The binder covered a surface of a NUDIX domain-containing protein from the Terrabacteria group where several strands met surface loops and short stretches of helix. This surface offered aromatic and aliphatic side chains for packing, along with exposed backbone for hydrogen bonding.

Target sequence: MLYVLAIIQSEDGRFLITRRALDKHWAAGWWEVTGGGVSAGETSAQAVVREVREETGLDVSGQPLVPVWRYRNVDLDRGDNYIVDIYHFHLSFRPEDVRLQEREAIGCQLATREQIDALAADGVFLHYERLRQALAAEAEGKPAPAPLAPPPASA

Starting minibinder, 64 residues: DLERELGERRYSLPQLDARSLPPRAREVLIRIRREAANRMRPGDHPYITPEQYRELREALEEGQ

The two are predicted to dock like this:
Amino acid sequence: MLYVLAIIQSEDGRFLITRRALDKHWAAGWWEVTGGGVSAGETSAQAVVREVREETGLDVSGQPLVPVWRYRNVDLDRGDNYIVDIYHFHLSFRPEDVRLQEREAIGCQLATREQIDALAADGVFLHYERLRQALAAEAEGKPAPAPLAPPPASA
Amino acid sequence: DLERELGERRYSLPQLDARSLPPRAREVLIRIRREAANRMRPGDHPYITPEQYRELREALEEGQ
């Protein structure tokens, strides 16, 4: 299984983060970046453009569509065996340009790295360590992950 | 039975205010949250293991 995460950074250096609804309650949720599953017949790049558009209304199709980091999570006892491509986009937008899906998010904000670190210190920022590794690897100039073999179009 | 056995692999995270907990329970909760946050499939819900659930419950009971 293949998934994507999108780090969306504005011109002023802040990051777009959204607050996730939890289960059966619309109570305040944990915070995250945009992401989701790669569909059958989709590439990782196609999926990240679709997920960003669906979840935020923003368009990243004009950006370089190459992930900055890839990781695997393997825990066969829980049925977890999946790969995640992490993308990092720099985009000019205003908060009012964001169009959230009501069923998946209950709010958004542009957050500084310090604000994200504080959320992670409380344990309520999803994928934080994976995102931190992605940003660190990019800053260190590590090469982009090699493209995966195309998934079957109708698998 | 089968459904209970399958469900016991994953537990929902309790809605607790970490700042209202004794230090030991707070530390356990925050660690469990970080682990759940990193194991979650993008677009899914966070979960904890039965072992993490038991560990949290024990820490909460000790802090009474």
């Amino acid at each position: 299984m293949l998934y994507v995460l999108a780090i969306i950074q504005s011109e002023d250096g802040r990051f777009l983060i959204t607050r996730r609804a939890l289960d059966k309650h619309w109570a305040a949720g944990w915070w995250e970046v945009t992401g989701g599953g790669v569909s059958a017949g989709e590439t990782s790049a196609q999926a990240v453009v679709r997920e960003v558009r669906e979840e935020t209304g923003l368009d990243v199709s004009g950006q370089p569509l190459v992930p900055v980091w890839r990781y695997r999570n393997v825990d066969l006892d829980r049925g977890d065996n999946y790969i995640v491509d992490i993308y990092h986009f720099h985009l000019s937008f205003r908060p009012e340009d964001v169009r959230l899906q009501e069923r998946e998010a209950i709010g958004c904000q542009l957050a500084t790295r310090e604000q994200i670190d504080a959320l992670a210190a409380d344990g309520v920022f999803l994928h934080y360590e994976r995102l931190r590794q992605a940003l660190a690897a990019e800053a260190e100039g590590k090469p982009a992950p090699a493209p995966l073999a195309p998934p079957p179009a109708s698998a | 039975d089968l459904e209970r056995e399958l469900g016991e692999r994953r537990y929902s995270l309790p809605q607790l205010d970490a700042r209202s907990l004794p230090p030991r329970a707070r530390e356990v909760l925050i660690r469990i949250r970080r682990e759940a946050a990193n194991r979650m499939r993008p677009g899914d819900h966070p979960y904890i293991t039965p072992e993490q659930y038991r560990e949290l419950r024990e820490a909460l009971e000790e802090g009474q």

All structures and outcomes were computed rather than measured, with each change in binding reflecting how a predictive model judged that variant's interface.

The starting binder engaged mainly through its second helix and the following loop. Its R33 lay against target W30, its A37 made a backbone hydrogen bond with target H127, its R41 formed a salt bridge with target D80, and its P42 rested on the target's strands. In each round, substitutions were made to the incumbent, the best design up to that point.

## Round 1: positions 38, 40 and 45

The variant with N to D at position 38, M to D at position 40 and H to S at position 45 was predicted to lose affinity and was discarded. Binder N38 had hydrogen-bonded to the backbone of target E129, M40 had packed against target L126, and H45 had only grazed target R20. The variant could not be placed reliably, perhaps because one new carboxylate faced a glutamate and the other a hydrophobic side chain.

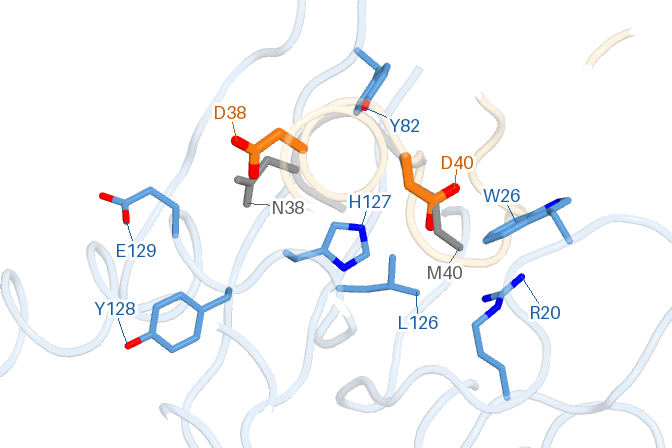
M to D at position 40 and N to D at position 38 near target Y82, L126, H127 and E129, with old side chains gray, new ones orange and target residues blue. Here and below, any dashes link polar atoms that lie close in one sampled model; the text follows the consensus of the predictions, so the two can differ.

## Round 2: positions 15, 36 and 44

Q to M at position 15, A to S at position 36 and D to E at position 44 left the design a stronger predicted binder, and it became the incumbent. Where loop residue Q15 had lacked a stable partner, the more hydrophobic methionine packed against target L22 and A28. Binder E44 gained a backbone hydrogen bond to target R20, while S36 made no lasting contact. Binder P14 also settled onto target G29, W30 and V124, although contacts with target R78 and D80 were lost. Better loop packing was a plausible cause, but no substitution was tested alone.

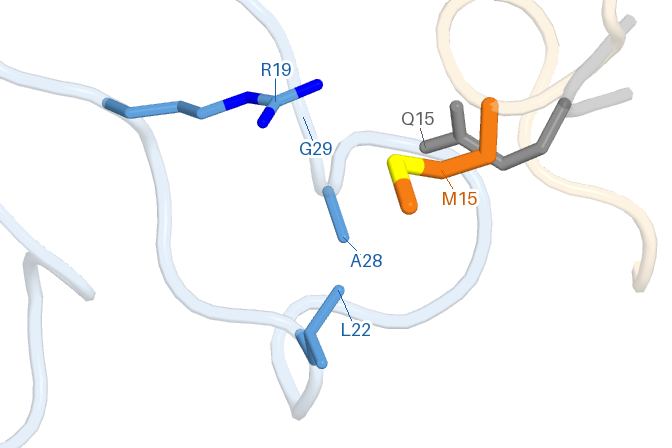
Q to M at position 15 near target L22 and A28, with the old binder laid onto the new pose.

## Round 3: positions 37 and 44

Per the model, A to H at position 37 with E to R at position 44 probably lowered affinity sharply, and the incumbent stood. Binder A37 had fitted against target W30 and L126 while bonding backbone to backbone with target H127, which likely left little room for histidine. Arginine at 44 may also have been repelled by target R20. No dependable bound structure emerged to distinguish these explanations.

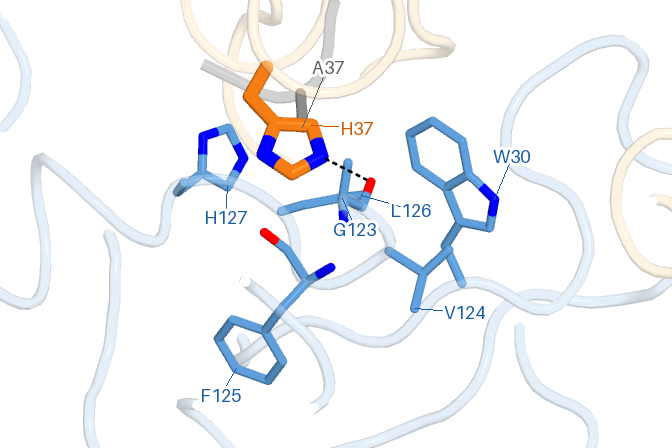
A to H at position 37 near target W30, L126 and H127.

## Round 4: positions 10 and 14

The variant with R to F at position 10 and P to W at position 14 was expected to keep about the same affinity and was not adopted. Position 10 gave up only a glancing contact with target W26. The tryptophan at 14, despite its size, retained target W30 but not G29 or V124, suggesting that extra bulk offered little there.

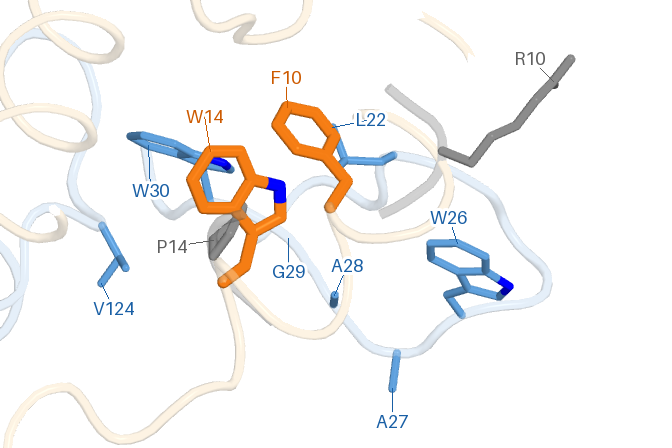
P to W at position 14 and R to F at position 10 near target W26, G29, W30 and V124.

## Round 5: positions 9, 33 and 38

R to F at position 9, R to S at position 33 and N to Q at position 38 left a far weaker predicted binder, which lacked a reliable pose and was dropped. Binder R9 had been peripheral, but R33 had stretched across target W30, G123 and V124 and bonded to the backbone of target D122. Serine was presumably too short for this, and glutamine at 38 may have overshot the backbone of target Y128 and E129.

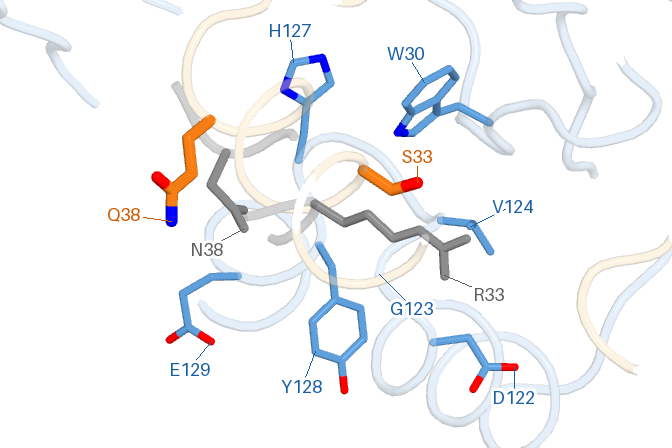
R to S at position 33 and N to Q at position 38 near target W30, D122, Y128 and E129.

## Round 6: positions 34, 38 and 42

In the model, R to A at position 34, N to P at position 38 and P to A at position 42 probably cut affinity greatly, and none was kept. The substitutions removed side chains that had bonded to the target backbone at A121, Y128 and E129, along with the ring that had nestled among target Y3, L5, V84 and H127. Proline at 38 could also have distorted the helix, though the variant's placement was too uncertain to tell.

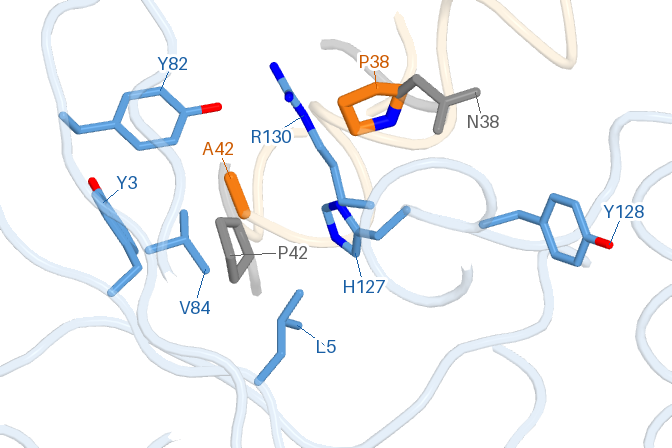
P to A at position 42 and N to P at position 38 near target Y3, L5, V84 and H127, with the variant laid onto the earlier design's pose.

## Round 7: positions 17, 29 and 30

The variant with D to R at position 17, L to F at position 29 and I to L at position 30 was predicted to lose much of its affinity and was set aside. Of the replaced residues, only I30 had consistently touched the target, at D122. No convincing complex formed, and the contacts did not explain so large a loss.

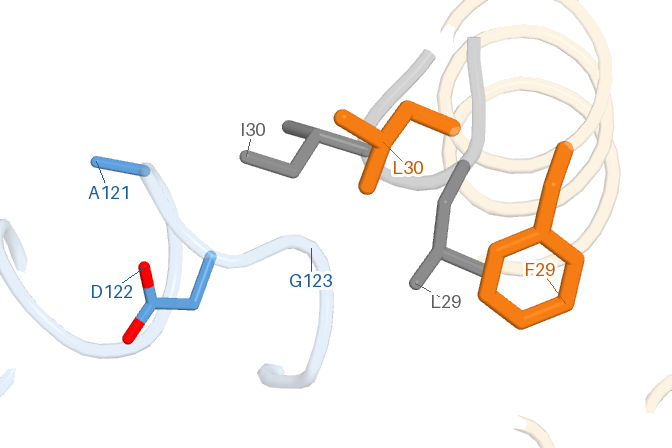
I to L at position 30 and L to F at position 29 near target A121, D122 and G123.

## Round 8: positions 15 and 40

M to K at position 15 and M to Y at position 40 left a much weaker modelled binder with no settled pose, so the incumbent remained. Binder M15 had lain against target L22 and A28, and M40 against target L126 and H127. Lysine's charge probably suited the first, nonpolar patch poorly, and a rigid tyrosine ring may have crowded the second.

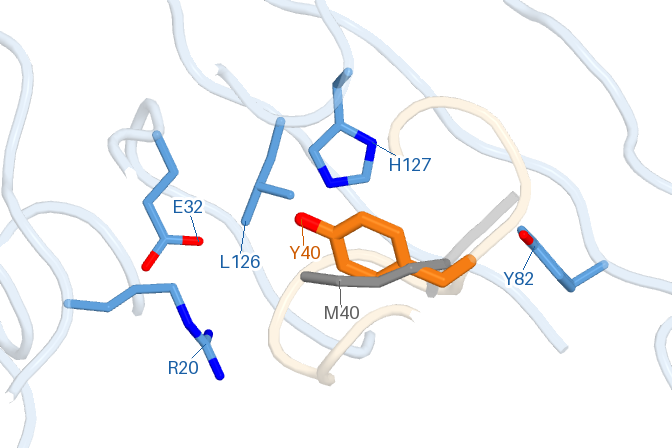
M to Y at position 40 near target Y82, L126 and H127.

## Round 9: positions 38 and 41

According to the model, N to K at position 38 with R to G at position 41 probably lowered affinity severely, and the pair was rejected. Binder R41 had packed against target M1, Y3 and Y82 while pairing with target D80. Glycine could supply neither packing nor charge, and lysine was unlikely to reproduce the short-range hydrogen bonds of binder N38. The variant found no credible placement.

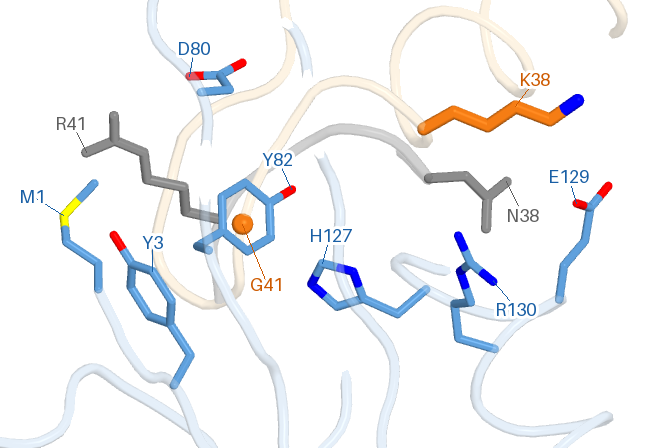
R to G at position 41 and N to K at position 38 near target Y3, D80, Y82 and E129.

## Round 10: positions 40 and 53

The variant with M to V at position 40 and Y to R at position 53 was predicted to gain greatly in affinity and became the incumbent. Valine kept the packing against target H127, gave up target L126, and made its backbone hydrogen bond to target H127 instead of Y82. Elsewhere, binder S12 gained hydrogen bonds to target A27 and W30, while binder E44 lost its bond to target R20. A compact, branched residue may have seated the loop better. Position 53, in the third helix, made no lasting contact before or after, but an indirect contribution could not be excluded.

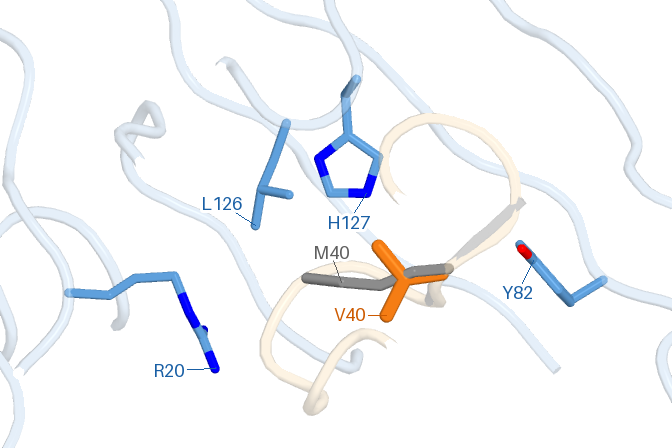
M to V at position 40 near target Y82, L126 and H127.

## Round 11: positions 34 and 41

R to P at position 34 and R to K at position 41 left a far weaker predicted binder, which could not be positioned reliably and was discarded. Proline removed the side chain that had bonded to the backbone of target A120 and A121, and likely strained the helix. Lysine preserved the charge at 41 but lacked arginine's flat, branched tip, suited to reaching target Y3, G79 and D80 together.

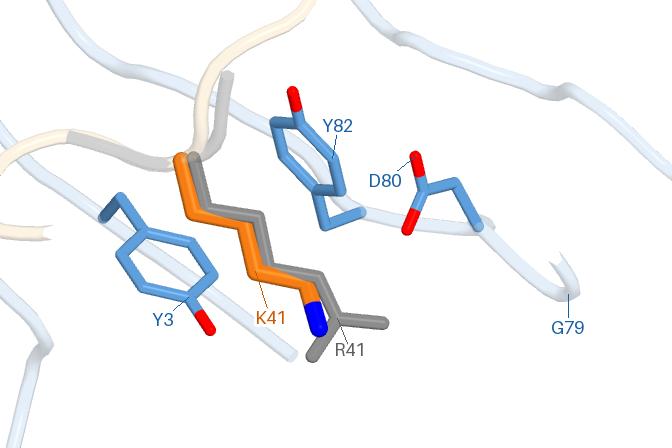
R to K at position 41 near target Y3, G79, D80 and Y82.

## Round 12: positions 5, 9 and 13

Per the model, E to K at position 5, R to L at position 9 and L to V at position 13 probably did not alter affinity, and the incumbent stayed. Position 5 had been marginal, position 9 lost its hold on target L22 and H25, and position 13 shifted from target A28 to W26. Binder S12 also lost hydrogen bonds, suggesting that this edge of the interface contributed little.

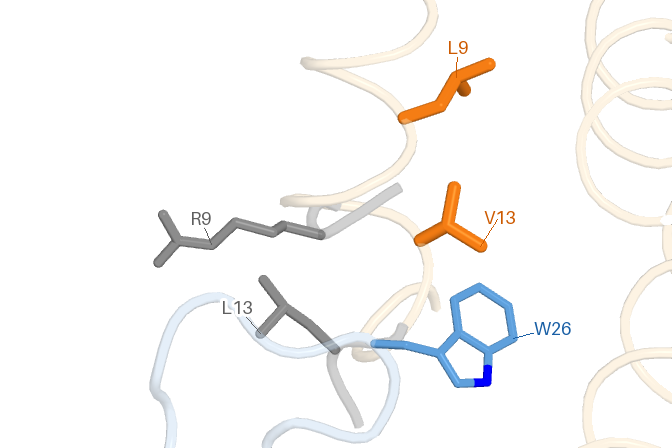
R to L at position 9 and L to V at position 13 near target W26, with the old binder laid onto the new pose.

## Round 13: positions 8, 47 and 48

The variant with E to M at position 8, Y to R at position 47 and I to M at position 48 was expected to lose affinity and was not retained. Binder Y47 had packed against and hydrogen-bonded to target R78, which arginine only brushed, possibly because like charges repelled. Methionine at 48 lost isoleucine's packing against target W26, while position 8 gave up only faint contacts.

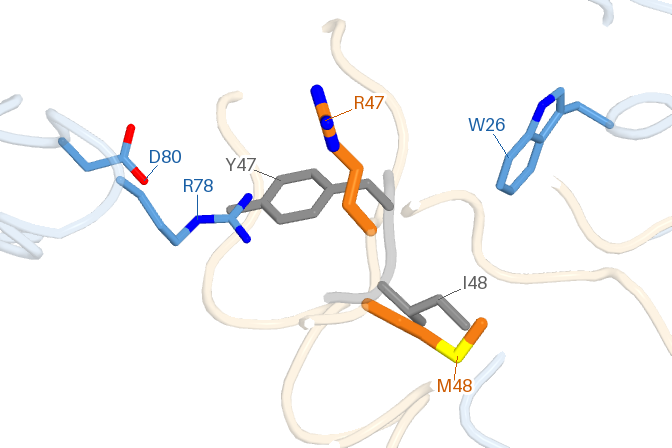
Y to R at position 47 and I to M at position 48 near target W26, R78 and D80.

## Round 14: positions 5 and 40

E to T at position 5 and V to Q at position 40 left a weaker computed binder, and neither was carried forward. Position 5 had scarcely reached the target. Glutamine at 40 added contacts with target Y82 and L126 and a side-chain hydrogen bond to target H127, while binder S12 lost its bonds to target A27 and W30. Burying a polar amide may have cost more than the new bonds returned.

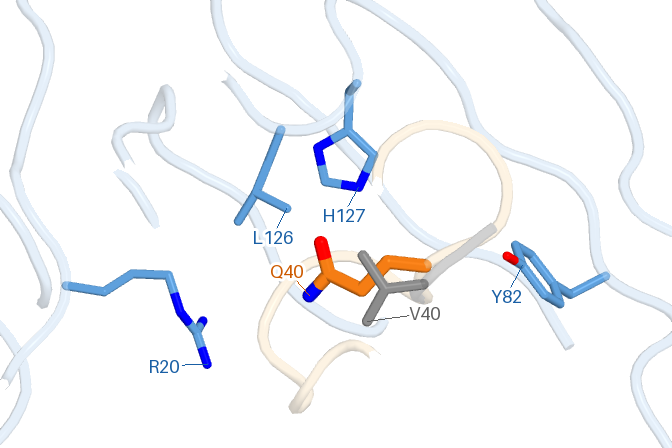
V to Q at position 40 near target Y82, L126 and H127.

## Round 15: positions 45 and 52

In the model, H to P at position 45 with Q to E at position 52 probably left affinity unchanged, so the incumbent held. Proline gave up histidine's hydrogen bond to target R20 and its packing against target K24, and position 52 remained without a partner. The lost contacts were either dispensable or offset, perhaps by a new backbone bond from binder V40 to target Y82.

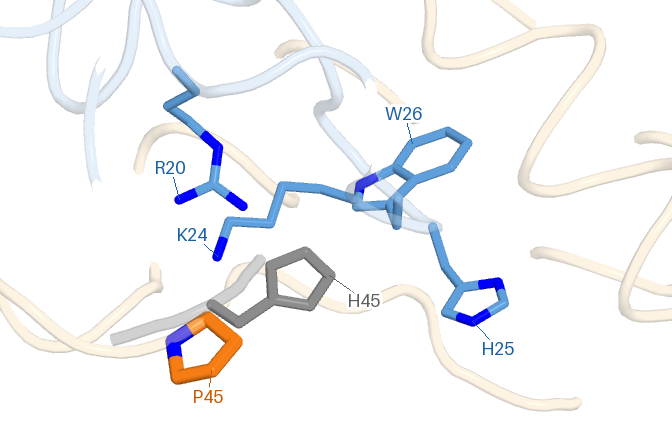
H to P at position 45 near target R20 and K24.

## Round 16: positions 8 and 47

The variant with E to K at position 8 and Y to D at position 47 was predicted to roughly match the incumbent's affinity and did not replace it. Lysine made no stable contact, and aspartate left target R78 and merely skimmed target W26. A new salt bridge between binder R39 and target D75 may have compensated. Tyrosine at 47 therefore appeared not to be essential.

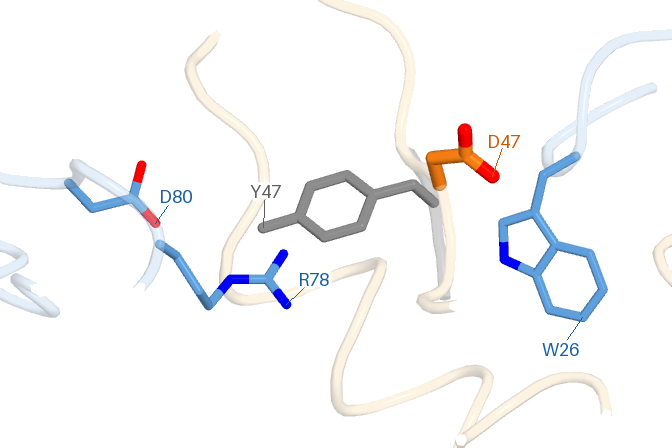
Y to D at position 47 near target W26, R78 and D80.

## Round 17: positions 33, 34 and 46

R to K at position 33, R to I at position 34 and P to R at position 46 left a far weaker predicted binder with no trustworthy pose, and it was rejected. The original arginines had bonded to the target backbone from A120 to D122, which lysine might do less well and an isoleucine side chain could not do at all. Binder P46 had rested on target R20, A27 and L126, where a long, positive side chain probably fitted poorly.

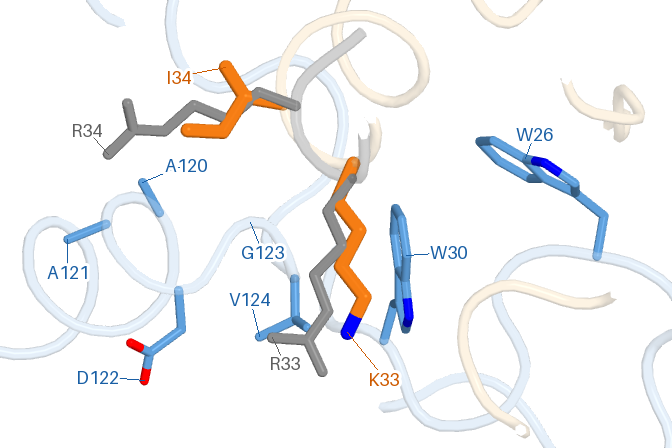
R to K at position 33 and R to I at position 34 near target W26, W30, A120, A121 and D122.

## What the predictions favored

The best design came from round 10 and was predicted to bind far more strongly than the starting one. It carried M15, S36 and E44 from round 2, together with V40 and R53.

Final sequence: DLERELGERRYSLPMLDARSLPPRAREVLIRIRRESANRVRPGEHPYITPEQRRELREALEEGQ

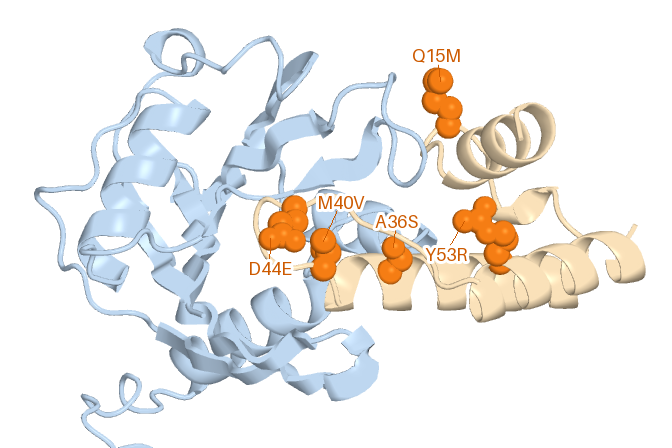
The whole final complex, with the target pale blue, the binder pale orange and side chains that differ from the start shown as orange spheres.

Because substitutions always came in groups, preferences at single positions remained inferences. The binder's first helix and positions 13, 14 and 45 tolerated change, and position 47 accepted aspartate, whereas the variant with arginine there fared worse. The modelled interface rested chiefly on binder positions 33 to 42.

In the second helix, the predictions favored arginine at 33 to lie across target W26 and W30, arginine at 34 and asparagine at 38 to bond with exposed target backbone, and a small residue at 37 to allow a close approach to target H127. In the following loop, they favored compact, nonpolar valine at 40, arginine at 41 to engage target Y3, D80 and Y82, and proline at 42 to pack against the hydrophobic strand surface. They weighed against prolines within the second helix, bulk at 37, aromatic, acidic or polar side chains at 40, and replacement of the arginines at 33 and 41, even by lysine.